# Editing a minibinder against a YbhB/YbcL family protein

The target is a YbhB/YbcL family Raf kinase inhibitor-like protein.

Target sequence: MSEFSISSPNFNEGEEIPKKFGYKHGNETPDTYFNSVPTGTKGVALIMDDPDAMKAVGKVWVHYLMCGGWAEDADYDDRDQMILGKTDFGEIGYGGPAPPDGRHTYVFKGYALDTSLNLEEGYSKQELEDAMKGHIISEAKLTGTFST

Starting minibinder: MREALREARRRLGEATDGALLLAGVHRHIDDSGLFEFFYFTYLVLEPDGTRTFWVIAVKRPRQ

Computed backbone of the complex, before any changes:
Amino acid sequence: MSEFSISSPNFNEGEEIPKKFGYKHGNETPDTYFNSVPTGTKGVALIMDDPDAMKAVGKVWVHYLMCGGWAEDADYDDRDQMILGKTDFGEIGYGGPAPPDGRHTYVFKGYALDTSLNLEEGYSKQELEDAMKGHIISEAKLTGTFST
Amino acid sequence: MREALREARRRLGEATDGALLLAGVHRHIDDSGLFEFFYFTYLVLEPDGTRTFWVIAVKRPRQ
């Protein structure tokens, strides 16, 4: 039985994240794959943050929050279920790496959920974590590095 | 949207031979108003019966 994992076609586990995904460069959003989702999964969530920012700026910096689901019997027209959260840049959507002090490690945490979440766009990391409580079937991690 | 969807399908065709279901499309305009992001979410049924959920993001200028 395959294990749930999160990966990206844009970089491998532990590797440097390409420059085009950096906040001050292209600020493109990396593609993400939620592999081998468990039976009963009805949605996924992703939290990208930078724990190394604690030393530089006094907090873990949130770079990307998303959740998305599907209903197996939903009409095709009802399929816009992705909901983006607000980053520590104060913006909705992805804000890429911009470490002020050398190379940081960025953590992408992926979650397989037994429900789709009902959040308002622009939700916080705390709101996402609270909404996931009791619904997490499995979780996985992908890391990448970035330096200015 | 048409060009963004074409790009998403191109990336998928390179990555998997599994059966594809487009599960969602989401458009977001950045705070500057200069760029739009399309998020395509696909459910992929691999030949071995496992299910993979893919999020493909395409950034485009709005002009």

Every structure and outcome here comes from computed predictions of the interface, with nothing measured in a lab.

## Round 1: V55E

The binder's Val55, on strand 3, shares a backbone hydrogen bond with target Thr32 and rests against Phe34, Met66 and Met82. Does V55E give better affinity than the starting design has?

Result: No, far poorer predicted affinity, so the start remains the running best. No reliable bound arrangement emerges, probably because burying a charge among oily side chains is costly.

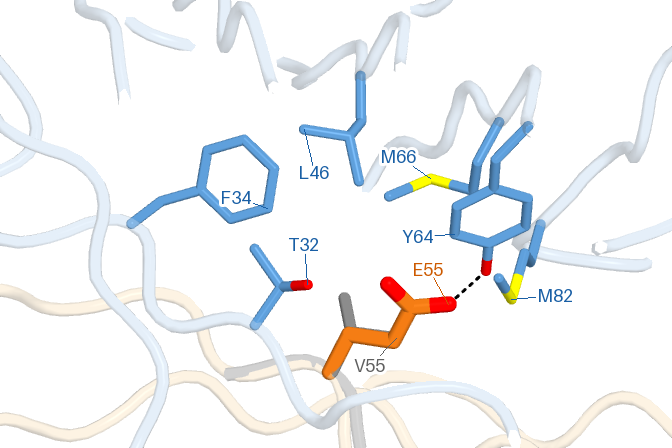
V55E, with the old side chain gray, the new one orange, and target residues including Phe34, Met66 and Met82 blue. Here and below, any dashes link polar atoms that lie close in one sampled model; the text follows the consensus of the predictions, so the two can differ.

## Round 2: A57Q

Further along strand 3, Ala57 lies against target Thr29 and hydrogen-bonds through its backbone to target Asp31. What's the likely effect of A57Q?

Result: Likely a loss in binding. Glutamine keeps both contacts and adds a hydrogen bond to Thr29's backbone, but the binder's own Asp31 loses touch with target Glu91. The longer side chain may nudge the binder out of position.

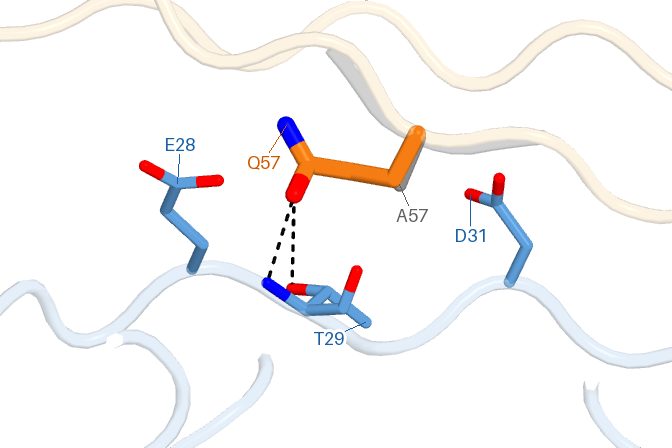
A57Q beside target Glu28, Thr29 and Asp31.

## Round 3: R11M and G24A

Arg11, on the binder's helix, forms a salt bridge with target Asp31, while Gly24 on strand 1 grazes target Arg79. How does a variant with R11M and G24A compare with the running best?

Result: It is predicted to underperform badly, and no convincing complex forms. Methionine cannot make the salt bridge, and alanine may crowd a tight spot, but either edit could be responsible.

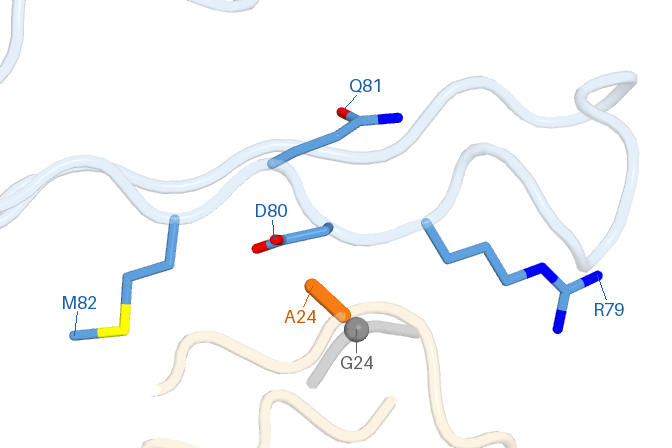
G24A near target Arg79, Asp80, Gln81 and Met82, with the two designs superimposed.

## Round 4: F37Q

Phe37, on binder strand 2, only brushes target Asn27 and Thr29. Is the F37Q variant a stronger binder than the running best, or a weaker one?

Result: Neither; it is predicted to bind about equally, and the edit is not kept. Glutamine makes the same faint contacts, suggesting the ring contributes little.

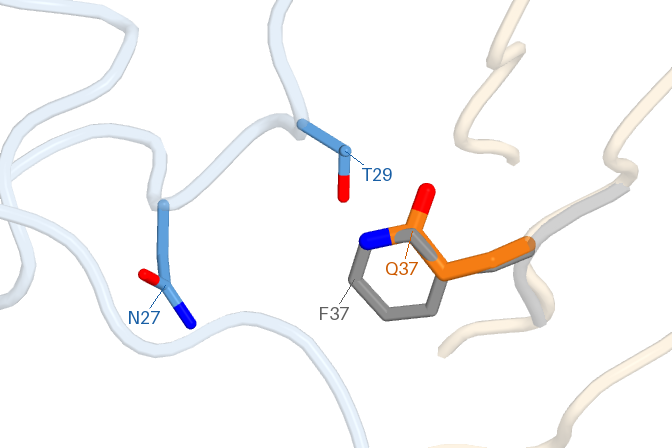
F37Q next to target Asn27 and Thr29.

## Round 5: Y39E

Also on strand 2, Tyr39 hydrogen-bonds to target Thr29 and nestles against it, Met82 and Leu84. True or false: Y39E changes binding very little?

Result: False; predicted binding deteriorates sharply, and the binder has no dependable placement. Glutamate likely fails to cover the methionine and leucine as the ring does, while bringing a charge close to them.

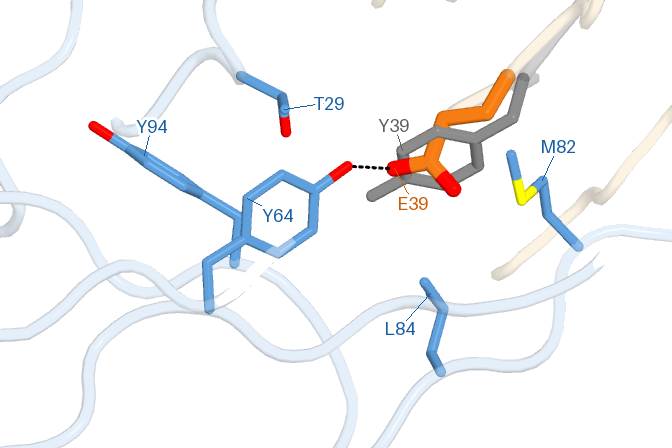
Y39E among target Thr29, Tyr64, Met82 and Leu84.

## Round 6: R11K

R11K keeps the positive charge that binder Arg11 uses to pair with target Asp31. Does it give better affinity than the running best has?

Result: No, poorer predicted affinity. Lysine still forms the salt bridge, though binder Val55 loses contact with target Phe34. Charge alone seems insufficient; arginine's reach and broad, flat tip may matter too.

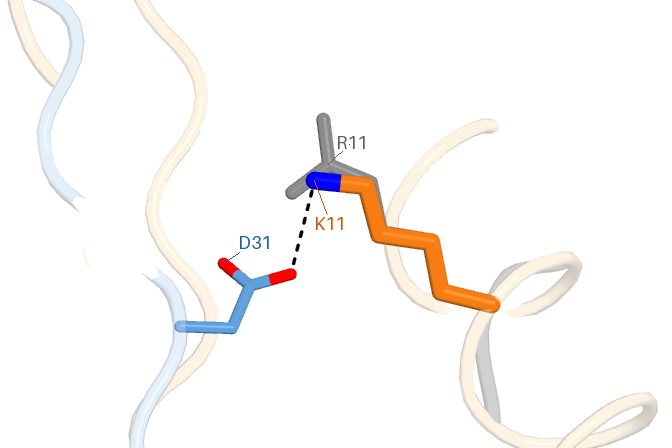
R11K with target Asp31.

## Round 7: L22M and V55L

Leu22, on binder strand 1, touches target Tyr76 and makes a backbone hydrogen bond to Arg79. Binder Val55 meets target Phe34, Met66 and Met82. What's the likely effect of L22M with V55L?

Result: Likely no real change, so neither is kept. Met22 reaches target Trp70 as well as Tyr76 but drops the Arg79 bond, and Leu55 loses only Phe34. These small trades may cancel out.

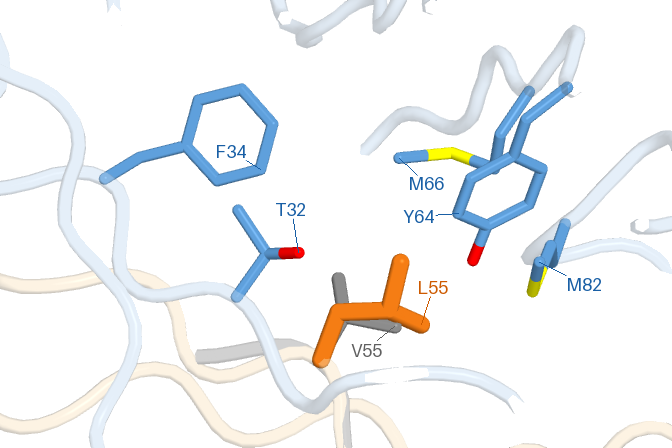
V55L facing target Thr32, Phe34, Met66 and Met82.

## Round 8: A23Y

The binder's Ala23 sits just within reach of target Trp70 and Arg79. How does A23Y fare against the running best?

Result: It probably matches it, and alanine stays. Tyrosine settles against Trp70, a reminder that an added contact need not improve a prediction.

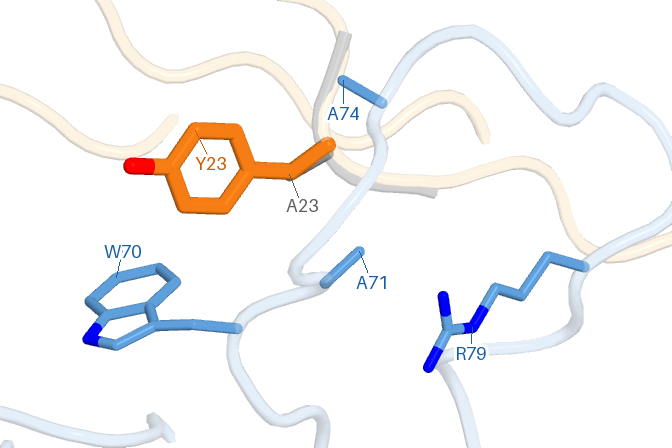
A23Y near target Trp70, Ala71, Ala74 and Arg79.

## Round 9: Y39L

Y39L puts a smaller hydrophobic residue where the binder's Tyr39 spans target Thr29, Met82 and Leu84. Does that make a stronger binder or a weaker one?

Result: A weaker one, as modelled. Leucine retains only Leu84. Binder Thr41 picks up target Met82, but binder His26 loses its hydrogen bond to that residue's backbone. Together with Y39E, this suggests the site favors tyrosine's combination of ring and hydroxyl.

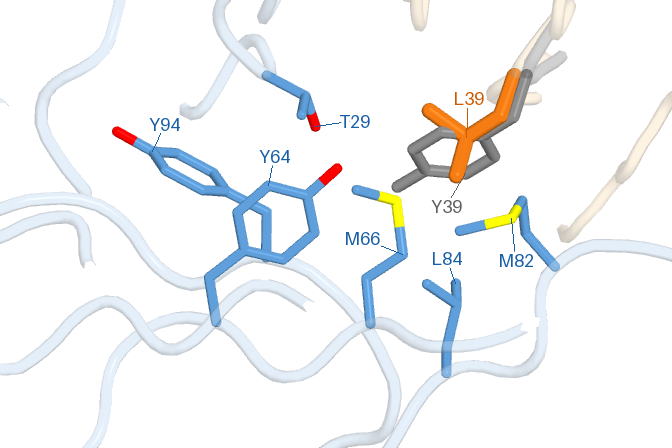
Y39L with target Thr29, Met66, Met82 and Leu84.

## Round 10: T41V and V55I

Thr41, on binder strand 2, hardly reaches target Met82. Binder Val55 pairs with target Thr32 and contacts Phe34, Met66 and Met82. True or false: T41V with V55I changes binding very little?

Result: False; predicted binding improves, and both edits enter the running best. Val41 leans on target Trp70, while Ile55 keeps valine's partners. Binder Thr52 gains a hydrogen bond to the backbone of target Ser36, and the ring of binder Phe53 leaves target Phe34. A more hydrophobic face plausibly suits this patch, though this round cannot separate the two edits.

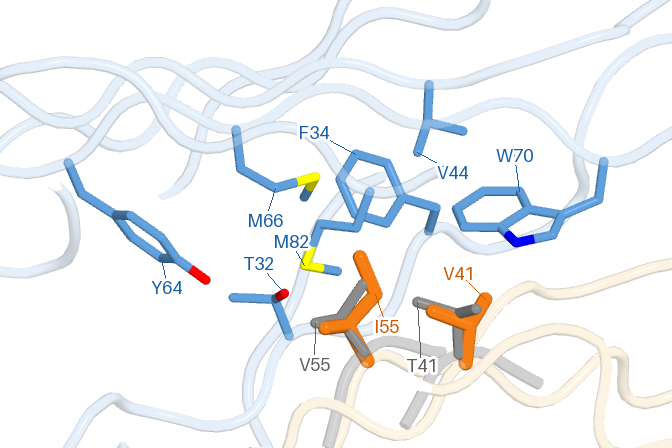
T41V and V55I opposite target Phe34, Met66, Trp70 and Met82.

## Round 11: H26W and W54F

His26, on binder strand 1, hydrogen-bonds to target Asp80 and the Met82 backbone, and touches Met82 and Leu84. Binder Trp54 rests on target Tyr33. Do H26W and W54F give better affinity than the running best has?

Result: No, much poorer predicted affinity. Trp26 contacts target Asp80, Gln81 and Met82 but makes neither hydrogen bond. Phe54 stays on Tyr33, now joined by binder Ala15. Losing histidine's bonds is a plausible cause, although the edits are only tested together.

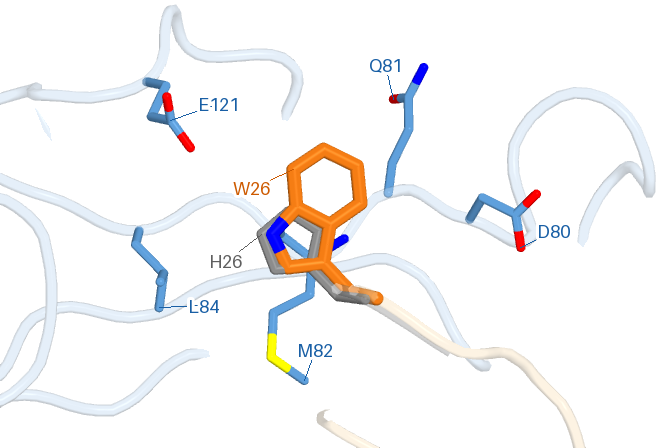
H26W beside target Asp80, Gln81, Met82 and Leu84.

## Round 12: F53M

Phe53, on binder strand 3, pairs its backbone with target Phe34 and sets its ring against Val37 and Trp70. What's the likely effect of F53M?

Result: Likely no real change, and phenylalanine stays. Methionine preserves the backbone bond and the Trp70 contact, exchanging target Val37 for Val44. A flexible hydrophobic chain can apparently stand in for the ring.

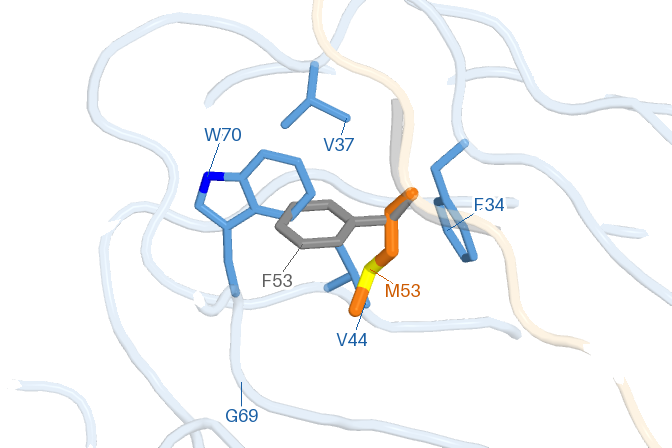
F53M among target Phe34, Val37, Val44 and Trp70.

## Round 13: I55W

The binder's Ile55 bonds to the backbone of target Thr32 and fits against Phe34, Met66 and Met82. How does I55W compare with the running best?

Result: It is expected to underperform by a wide margin. Tryptophan keeps those partners and adds target Val44 and Cys67, while binder Thr52 loses its bond to target Ser36. The contacts alone don't explain so large a drop; the bulky ring may strain the fit between the paired strands.

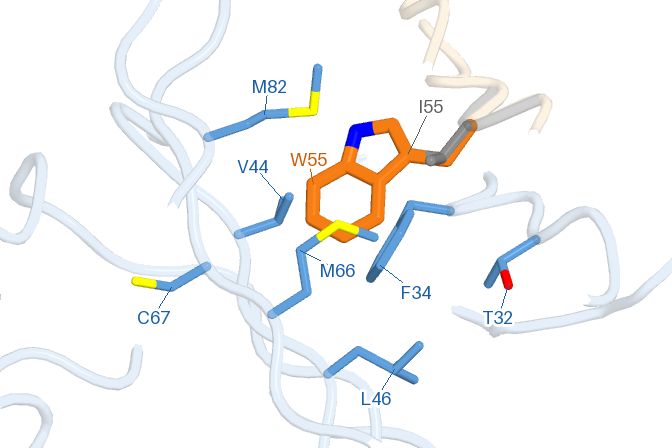
I55W with target Phe34, Val44, Met66, Cys67 and Met82.

## Round 14: T50H

Thr50, early in binder strand 3, skims target Ser36. Which better describes the T50H variant: stronger than the running best, or weaker?

Result: Weaker, by prediction. Histidine reaches target Ser2, and the bond from binder Thr52 to Ser36 disappears. That bond also goes with F53M at no evident cost, so the reason is unclear.

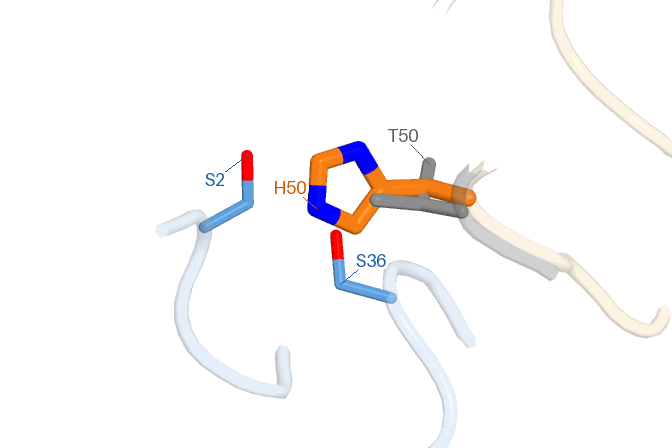
T50H near target Ser2 and Ser36.

## Round 15: L22R

In the running best, binder Leu22 makes only glancing contact with target Tyr76 and Arg79. True or false: L22R changes binding very little?

Result: False; modelled binding improves, and L22R is carried forward. Arginine lies along target Trp70, Glu72 and Tyr76 and hydrogen-bonds to the Ala71 backbone, with some contacts shifting elsewhere. Its long stem and positive tip likely suit a loop that is both aromatic and acidic.

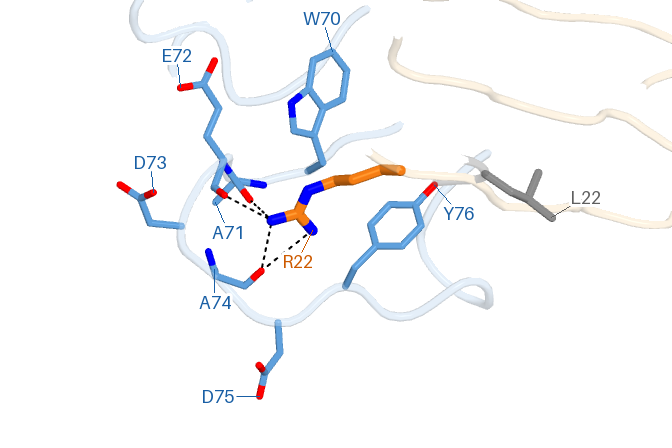
L22R along target Trp70, Ala71, Glu72 and Tyr76, with the two designs superimposed.

## Round 16: T52Y and K59Y

Binder Thr52 now lightly touches target Phe34, Asn35 and Val37. Binder Lys59 hydrogen-bonds to the backbone of target Gly26 and lies against Glu28. Do T52Y and K59Y give better affinity than the running best has?

Result: No, far poorer predicted affinity, with no trustworthy model of the complex. Tyr52 may crowd the strand pairing, or Tyr59 may forfeit a useful positive charge beside Glu28. Their effects cannot be told apart.

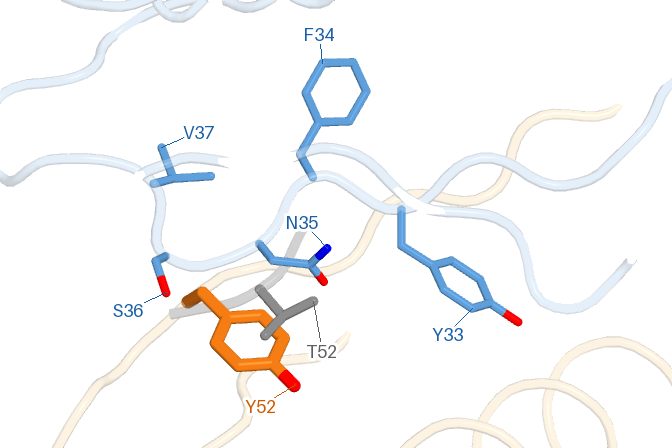
T52Y beside target Tyr33, Phe34, Asn35, Ser36 and Val37.

## Round 17: W54Y

Trp54, on binder strand 3, presses against target Tyr33. What's the likely effect of W54Y?

Result: Likely a gain in binding, and this variant becomes the running best. Tyrosine holds on to Tyr33, while binder Ala15, Thr50 and Thr52 gain contacts with target Tyr33, Ser36 and Asn35, respectively. The smaller ring may let the surfaces sit closer. Phenylalanine is also smaller, which hints that H26W is the problem in round 11, though tyrosine's hydroxyl could matter too.

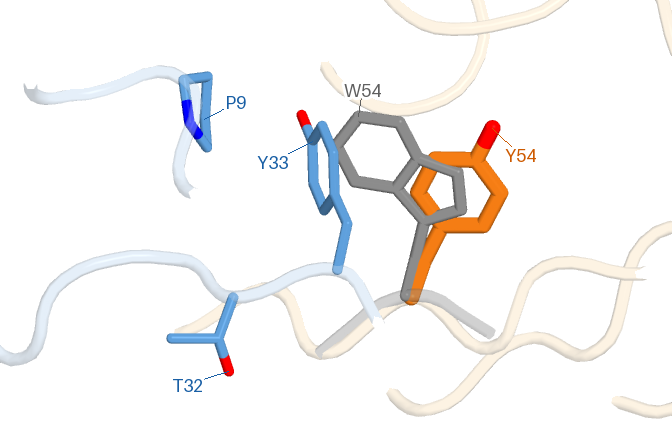
W54Y with target Pro9, Thr32 and Tyr33.

## Round 18: I55V

I55V restores the starting residue where binder Ile55 meets target Thr32, Phe34, Met66 and Met82. How does it compare with the running best?

Result: It probably matches it, so isoleucine stays. Valine gives up only Met66. Isoleucine's extra carbon seems to add little, which points toward T41V as the useful edit in round 10, although the surrounding design has changed since then.

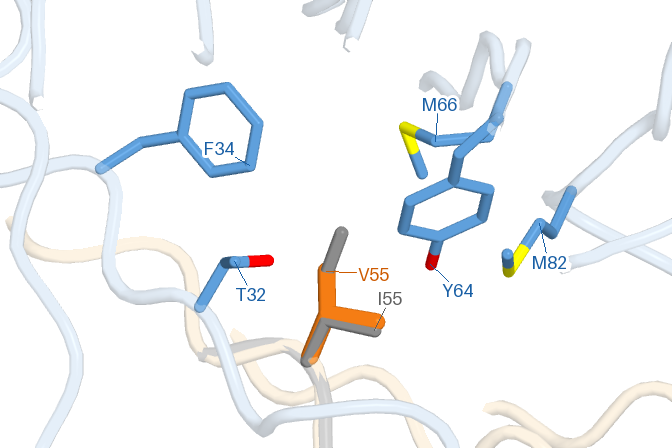
I55V facing target Thr32, Phe34, Met66 and Met82.

## Round 19: L43S and I55L

Leu43, on binder strand 2, rests on target Trp70, and binder Ile55 sits against target Phe34, Met66 and Met82. Do L43S and I55L make a stronger binder or a weaker one?

Result: A much weaker one, as predicted, and neither edit is kept. Ser43 has no stable partner, while Leu55 keeps isoleucine's contacts and adds Trp70. Binder Arg22 slips off Trp70, Tyr39 loses its bond to target Thr29, and Phe53 leaves target Val44. Since Leu55 is tolerated alongside L22M in round 7, losing Leu43's hydrophobic cover is the likelier cause.

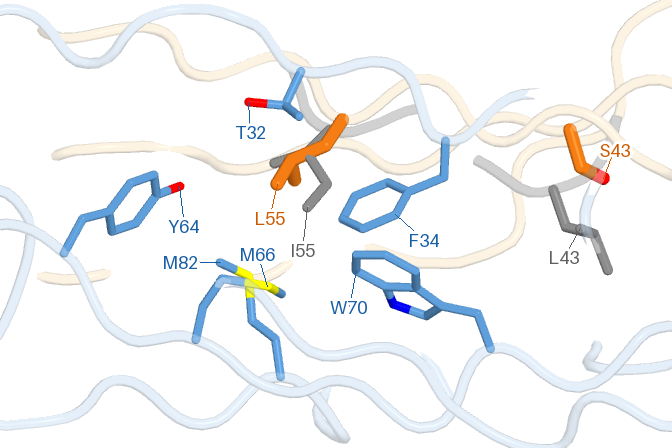
L43S and I55L near target Phe34, Met66, Trp70 and Met82.

## The design with L22R, T41V, W54Y and V55I

The best design overall carries these four edits. It ranks far above the start, and its interface is predicted with confidence.

Final sequence: MREALREARRRLGEATDGALLRAGVHRHIDDSGLFEFFYFVYLVLEPDGTRTFYIIAVKRPRQ

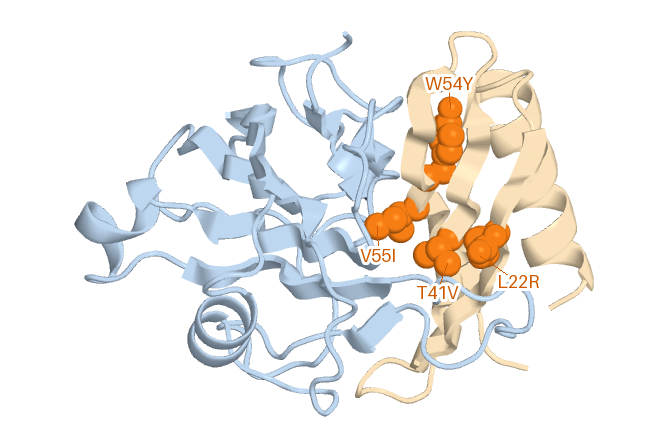
The whole complex, with the target pale blue, the binder pale orange and the side chains changed by L22R, T41V, W54Y and V55I as orange spheres.

## What this target wants from a binder

The predictions favor a binder whose strand 3 extends the target's sheet, with backbone hydrogen bonds from positions 51, 53 and 55 to the target stretch between Thr32 and Val37. Beside that seam, hydrophobic side chains cover target Phe34, Met66, Trp70 and Met82. The preferred binder residues are valine or isoleucine at 55, phenylalanine or methionine at 53 and, judging from paired edits, valine at 41 and leucine at 43.

Around this core, the models favor side chains that combine packing with polar chemistry. These are binder Tyr39 against target Thr29, Met82 and Leu84, Tyr54 on target Tyr33, Arg11 paired with target Asp31, and Arg22 along the target's acidic Trp70 loop. Binder His26 and Lys59 also look worth keeping for their hydrogen bonds to the target backbone, though neither is tested alone.

The predictions argue against glutamate at binder positions 39 or 55, tryptophan at 55, and the larger glutamine at 57 or histidine at 50. Positions 23 and 37 tolerate the edits tried. Extra contacts alone are a poor guide here: what appears to count is a side chain that fits while leaving its neighbors' main interactions in place.